User: The target is Gp239: MRKAELVSKLVDRVEGLSAEKASKAINGVFDIIAEALEKGDSYSHDKFGTFKVVTRAPRKGRNPKTGETIEIDAKNAVKLIVSSHLKDVVNESNK

The starting nanobody, numbered sequentially, is: QVQLQESGGGLVQAGGSLRLSCAVSGSISPFAFMGWYRQAPGKQREFVASILSGGDTAYRDSVKGRFTISRDNAKNTVYLQMNSLKPEDTAVYYCNAQRFHIGRGGGSENYWGQGTQVTVSS

Structure prediction before any mutation:
Amino acid sequence: MRKAELVSKLVDRVEGLSAEKASKAINGVFDIIAEALEKGDSYSHDKFGTFKVVTRAPRKGRNPKTGETIEIDAKNAVKLIVSSHLKDVVNESNK
Amino acid sequence: QVQLQESGGGLVQAGGSLRLSCAVSGSISPFAFMGWYRQAPGKQREFVASILSGGDTAYRDSVKGRFTISRDNAKNTVYLQMNSLKPEDTAVYYCNAQRFHIGRGGGSENYWGQGTQVTVSS
Repeated sequence: MRKAELVSKLVDRVEGLSAEKASKAINGVFDIIAEALEKGDSYSHDKFGTFKVVTRAPRKGRNPKTGETIEIDAKNAVKLIVSSHLKDVVNESNK
Repeated sequence: QVQLQESGGGLVQAGGSLRLSCAVSGSISPFAFMGWYRQAPGKQREFVASILSGGDTAYRDSVKGRFTISRDNAKNTVYLQMNSLKPEDTAVYYCNAQRFHIGRGGGSENYWGQGTQVTVSS
């Protein structure tokens, strides 16, 4: 699903919402989340998940050219940590 | 200008403890990432520990359980408590501070201290 479809669906769900305002609201949501992440803060959305920056510690790997064990440096990543609600929904065994 | 000043290094016997401090000056904006790296003679600089402004930490495996990183956002200062020190921990320890630019353009600002010597005798 791309932004145009997301805008259309949002317009259908919110009485009196224009496509222009829906588009601006969607952009604003992700811009505000990005601003929080730039400061090392997170955003948690109930029953959906948490957007956060994580630091991954150094780990062992292999140089693909030589086969030698090398250290893979620490790295920062932006993650969506999925809520238990979403995990449970997609992993129901009795459907 | 952003400046990072380390302190608390020195000479200690194996099994001993040291506490490193790093004070950041010259910035009114907070840093999302603060951390410690170290460099022994003839070796590459290596990650030791980090703390994000939200409190999440990461550690190099060889120091996990022995070292504890913390930060005081009000003082713009990061600390490294180093316990059960080993001769292998001997290095110059560098403070690092980063600010992220995730939106338009991306990238990061990256600042380093001058380093403080930690020497662990057997």

Reply: Every structure and binding outcome here is a computed prediction, with no experimental measurement behind it.

User: Evaluate F100Y with I102K in the nanobody: better binder, worse, or equivalent?

Reply: Worse, as predicted. In the binder's CDR3, F100 rests against target V53, while I102 packs on target L37 and E38 and makes a backbone hydrogen bond to E38. The variant has no reliable pose. A hydroxyl and a charge may suit this partly greasy patch poorly, though either could be responsible.

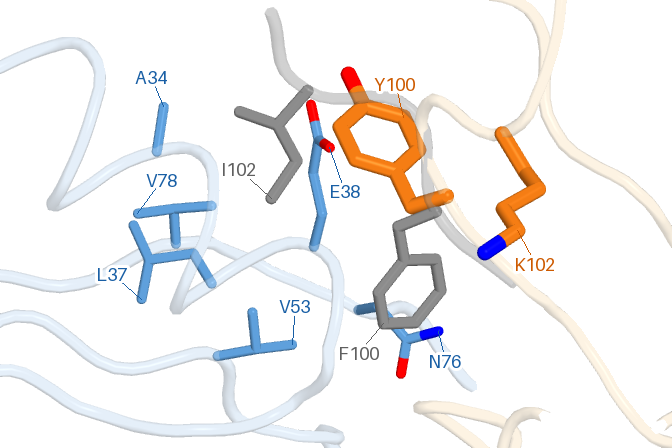
I102K and F100Y overlaid on the earlier pose near target L37, E38 and V53, with old side chains gray, new ones orange and target residues blue. In every panel, a dashed line is a polar contact in that particular model; the text goes by what most predictions agree on, which may be fewer bonds.

User: True or false: A32P, G54R, A58L and I102N would boost affinity.

Reply: False; predicted affinity goes down. Binder A32 in CDR1 sits against target K39, while in CDR2, G54 grazes target G40 and A58 meets target T55. Enlarging these small residues could crowd the interface, and N102 gives up a hydrophobic side chain, but no dependable pose emerges to show which matters.

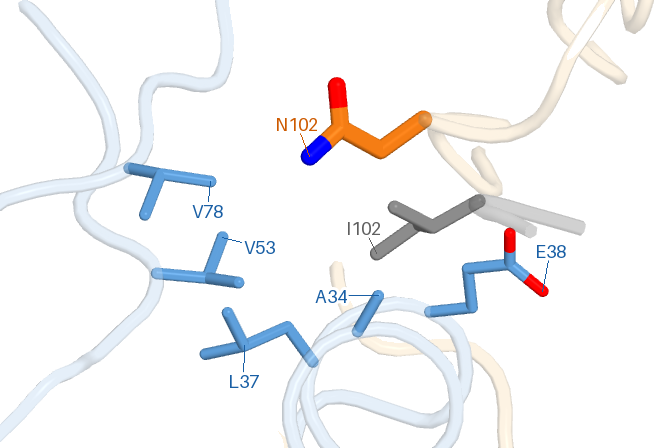
I102N beside target A34, L37 and E38.

User: With A32G and L52Q, does the binder become less sticky?

Reply: Yes, it is predicted to be less sticky, and its placement is uncertain. Position 32 loses the methyl group that meets target K39. In CDR2, a polar glutamine replaces the leucine lying against target V53. The two effects cannot be separated here.

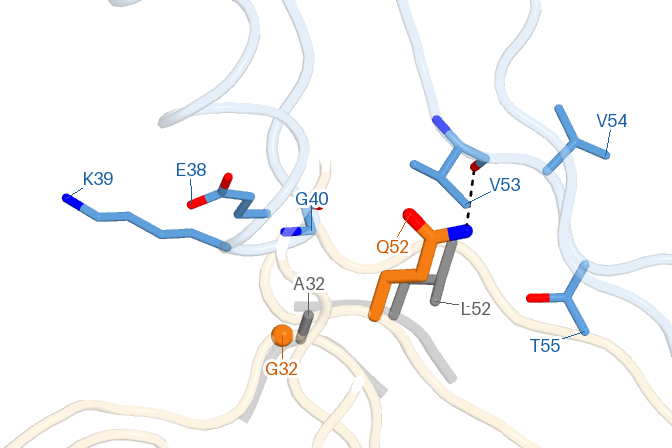
L52Q and A32G near target K39, G40 and V53.

User: If we make F100K and G103Y, do we lose affinity?

Reply: Yes, predicted affinity falls. Lysine puts a charge where the ring meets target V53, and tyrosine adds bulk where binder G103 hydrogen-bonds to target E38 through its backbone. Either might disturb CDR3; the new contacts cannot be modelled with confidence.

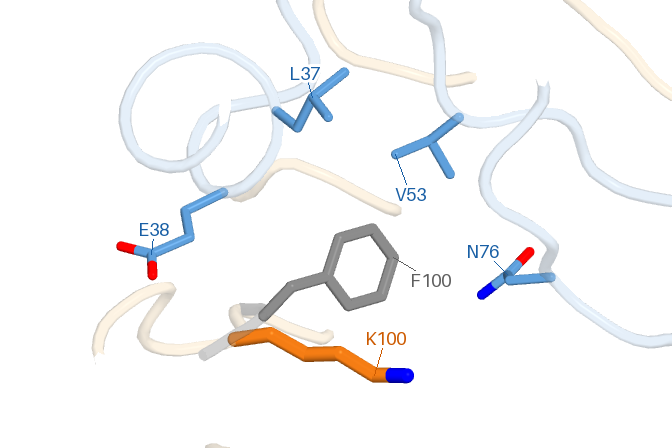
F100K overlaid on the earlier pose near target L37, E38, V53 and N76.

User: Compared with the incumbent, does F100I improve binding?

Reply: No, predicted binding declines, again without a trustworthy pose. This lone change keeps the position hydrophobic, which suggests that phenylalanine's size or flat shape matters against target V53. The starting design remains the incumbent.

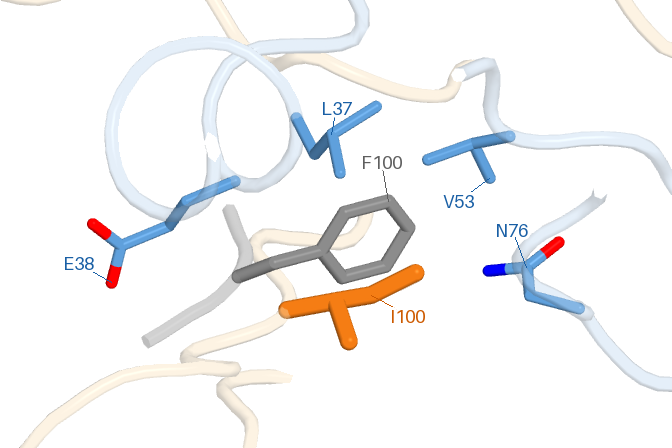
F100I beside target L37, E38, V53 and N76.

User: Evaluate G103R: better, worse, or equivalent?

Reply: A better binder, by prediction. Arginine keeps glycine's backbone hydrogen bond to target E38, packs along target A34, E35 and E38, and forms salt bridges with both glutamates. A long, positive side chain complements this acidic helix face, which probably explains the gain. G103R joins the incumbent.

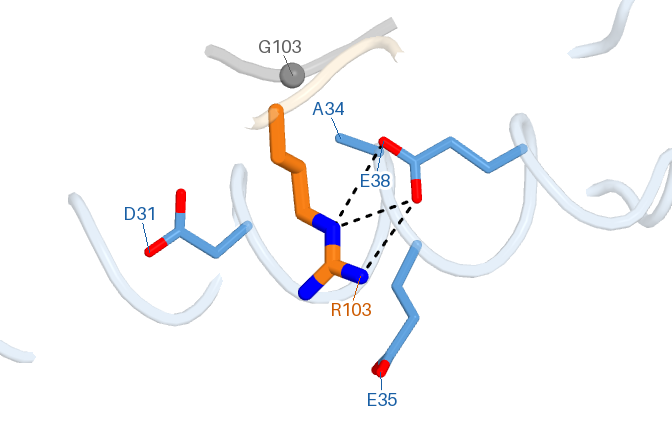
G103R beside target D31, A34, E35 and E38.

User: True or false: L52G, G54L, D56T and I102V would raise affinity.

Reply: False; predicted affinity drops sharply, and no pose is convincing. Binder L52 loses the side chain that covers target V53, D56 loses the charge that pairs with target K52, and I102 shortens beside target L37. Leucine also adds bulk near target G40. Several losses may be adding up.

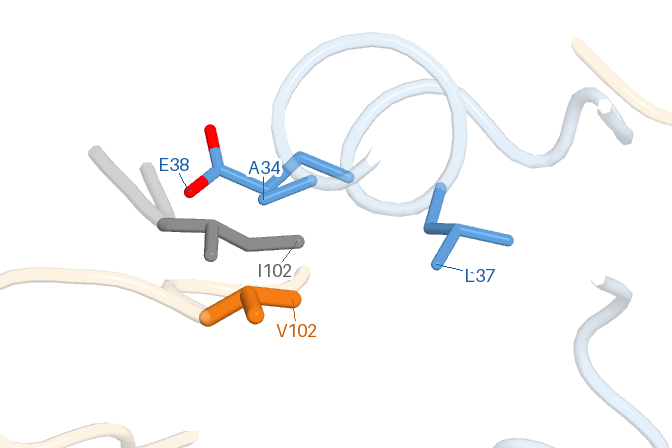
I102V beside target A34, L37 and E38.

User: Do F33L and I102W make the binder less sticky?

Reply: Yes, less sticky in the prediction. Binder F33 in CDR1 leans on target N76, and leucine removes that ring. Tryptophan may be too large for isoleucine's place against target L37 and E38, though without a settled pose this is only an inference.

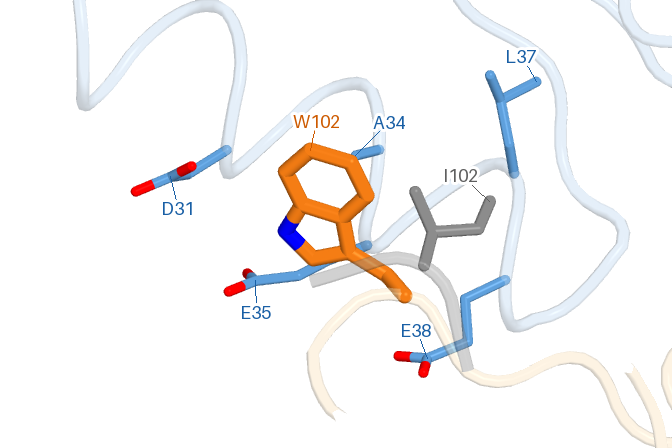
I102W near target A34, L37 and E38.

User: If we make F33M, S50I, F100L and H101R, do we lose affinity?

Reply: Yes, predicted affinity falls steeply. The rings against target N76 and V53 both go, while larger side chains replace binder S50 and H101, which only brush target T55 and E38. The variant cannot be placed reliably. Losing F100 is a plausible contributor, given F100I.

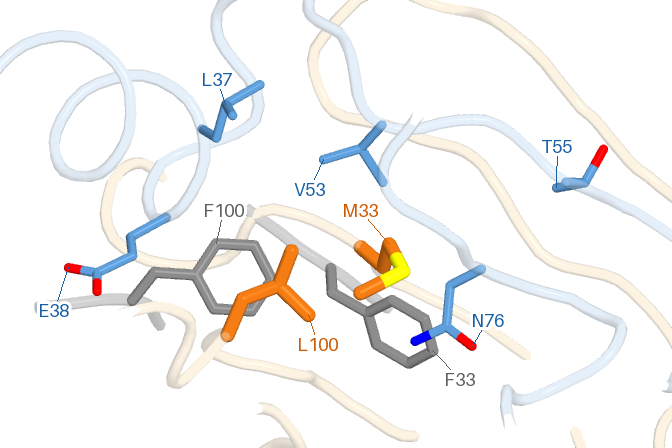
F100L and F33M near target V53, T55 and N76.

User: Against the incumbent, do F33R, S53G, G54N and G106K improve binding?

Reply: Yes, predicted binding improves. Binder R33 hydrogen-bonds to target N76, where phenylalanine only packs, and binder Q98 gains a hydrogen bond there too. G53 gives up serine's bond to the backbone of target K39, but N54 now sits against target G40 and bonds to it backbone to backbone. Position 106 makes no lasting contact before or after. Better polar pairing may explain the gain, though no change is tested alone. All four carry forward.

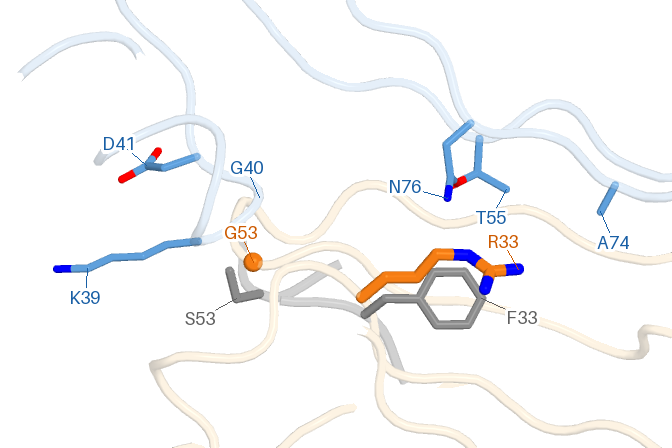
F33R and S53G near target K39, G40, T55 and N76.

User: Evaluate F31Y, G53R, Y59F and R103K: better, worse, or equivalent?

Reply: The prediction is a worse binder. R103 lies along target D31, A34, E35 and E38, with a salt bridge and a backbone hydrogen bond to E38; lysine hardly reaches E38. Binder Y31 loses a faint contact with target K39, and F59 still skims target A57.

There are gains: binder R53 packs on target K39 through D41 and forms a salt bridge with D41, N54 bonds to the backbone of target V53, and D56 meets target V54. Losing the hold on the helix seems to outweigh them, suggesting that positive charge alone is insufficient at 103.

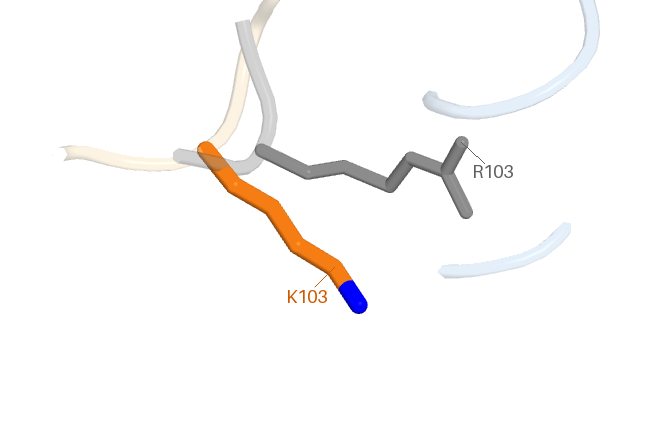
R103K, with the earlier binder overlaid on the new pose.

User: True or false: S29P, R33K, S50Q and L52K would boost affinity.

Reply: False; predicted affinity goes far down, with no credible pose. K33 may not reproduce arginine's hydrogen bond to target N76, and K52 puts a charge against target V53 and V54, where leucine packs. Binder S29 and S50 only graze target K39 and T55, so the contacts say little about those changes.

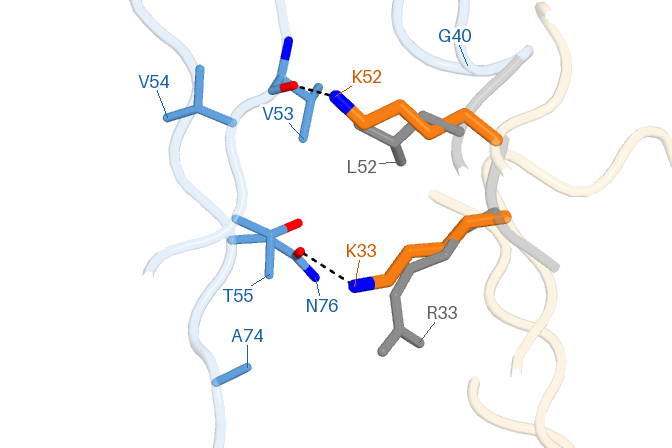
L52K and R33K near target V53, V54 and N76.

User: With R33L, F100I, I102W and R103M, is the binder less sticky?

Reply: Yes, it is predicted to be much less sticky, and its position is unresolved. Leucine cannot make R33's hydrogen bond to target N76, nor methionine R103's salt bridge to target E38. Binder F100, now against target E38, V53 and N76, and I102, against target A34, L37 and E38, both change shape. Extra hydrophobicity seems a poor substitute for these specific fits.

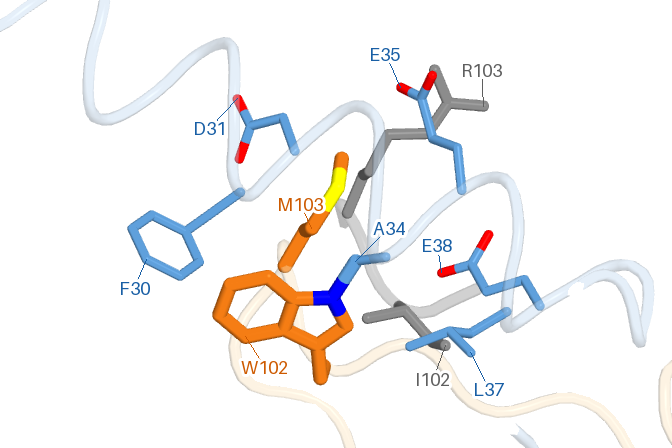
I102W and R103M near target D31, A34, E35, L37 and E38.

User: If we make A32G and S108V, do we lose affinity?

Reply: No, the predicted gain is large, and both join the incumbent. Binder G32 trades alanine's packing on target K39 for a backbone-to-backbone hydrogen bond with target E38, and R33 now also rests on target T55. Position 108 in CDR3 has no steady contact as serine or valine.

Glycine may let CDR1 settle closer, although an indirect effect of V108 cannot be excluded. A32G also appears in the weaker third step, so its partner there, L52Q, or the different background may account for that loss.

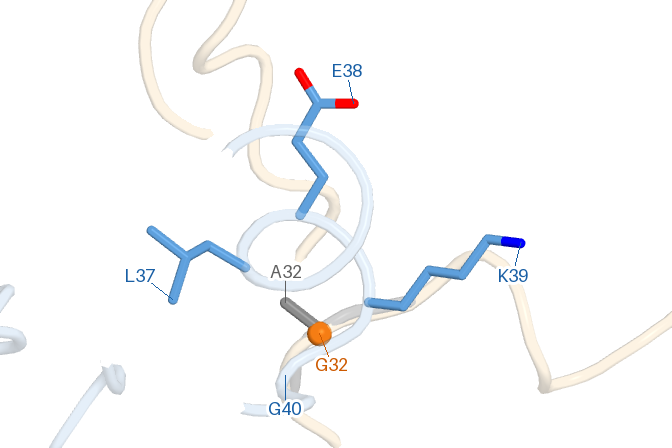
A32G beside target L37, E38, K39 and G40.

User: Compared with the incumbent, does R99K improve binding?

Reply: No, predicted binding is on a par. Neither side chain at this CDR3 position holds a contact with the target, and the charge is preserved. The incumbent keeps R99.

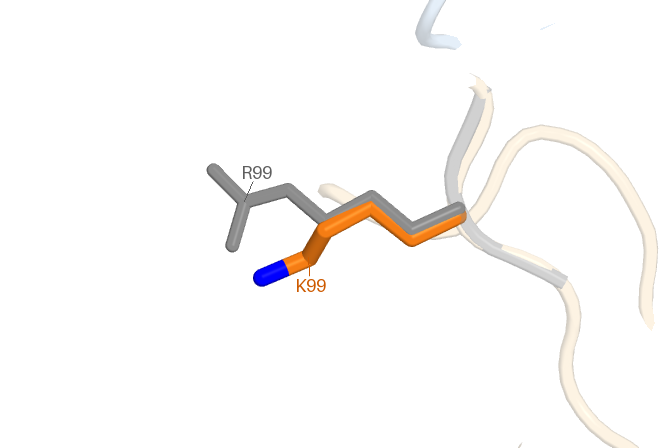
R99K in the binder.

User: Evaluate P30S: better, worse, or equivalent?

Reply: About equivalent, as modelled. Proline and serine both just brush target E38 from CDR1, so the proline ring appears to matter little here. The incumbent keeps P30.

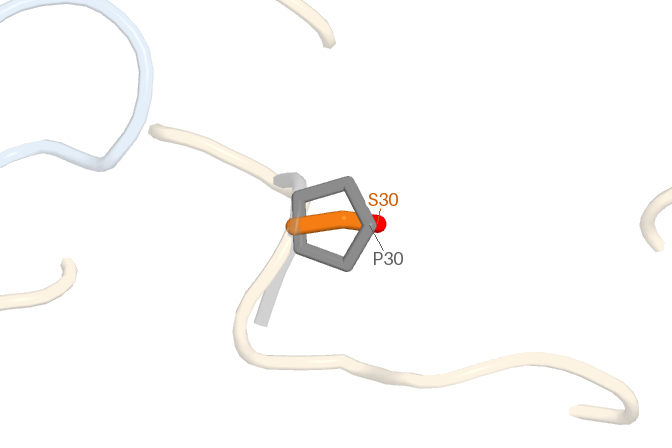
P30S in the binder.

User: Which design comes out best?

Reply: The one carrying A32G, F33R, S53G, G54N, G103R, G106K and S108V. It is predicted to bind far better than the start, with moderate confidence in its interface: QVQLQESGGGLVQAGGSLRLSCAVSGSISPFGRMGWYRQAPGKQREFVASILGNGDTAYRDSVKGRFTISRDNAKNTVYLQMNSLKPEDTAVYYCNAQRFHIRRGKGVENYWGQGTQVTVSS

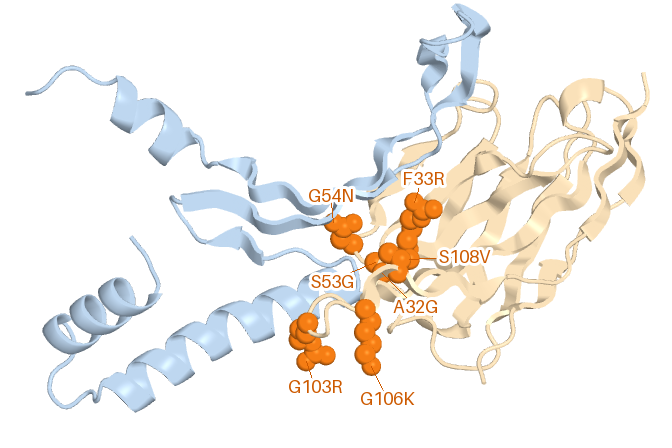
The final complex, with the target pale blue, the binder pale orange and side chains that differ from the start as orange spheres.

User: What does this target want from a binder?

Reply: The predictions favor arginine at binder 103 against the acidic helix bearing target E35 and E38, and hydrophobic side chains of the right shape nearby: F100 and L52 on target V53, and I102 on target L37. Single changes directly support R103 and F100; the other preferences rest on combined changes and modelled contacts.

Around that core, they favor backbone hydrogen bonds from binder G32 to target E38 and from N54 to target G40, with R33 and Q98 as polar partners for target N76. Binder F47 and A58 cover target T55, while D56 and R60 pair with target K52 and E71. Binder 30 and 99 tolerate the changes tried.

They argue against replacing F100, L52 or I102, since every variant doing so is predicted to be weaker, and against assuming that lysine can stand in for arginine at 33 or 103.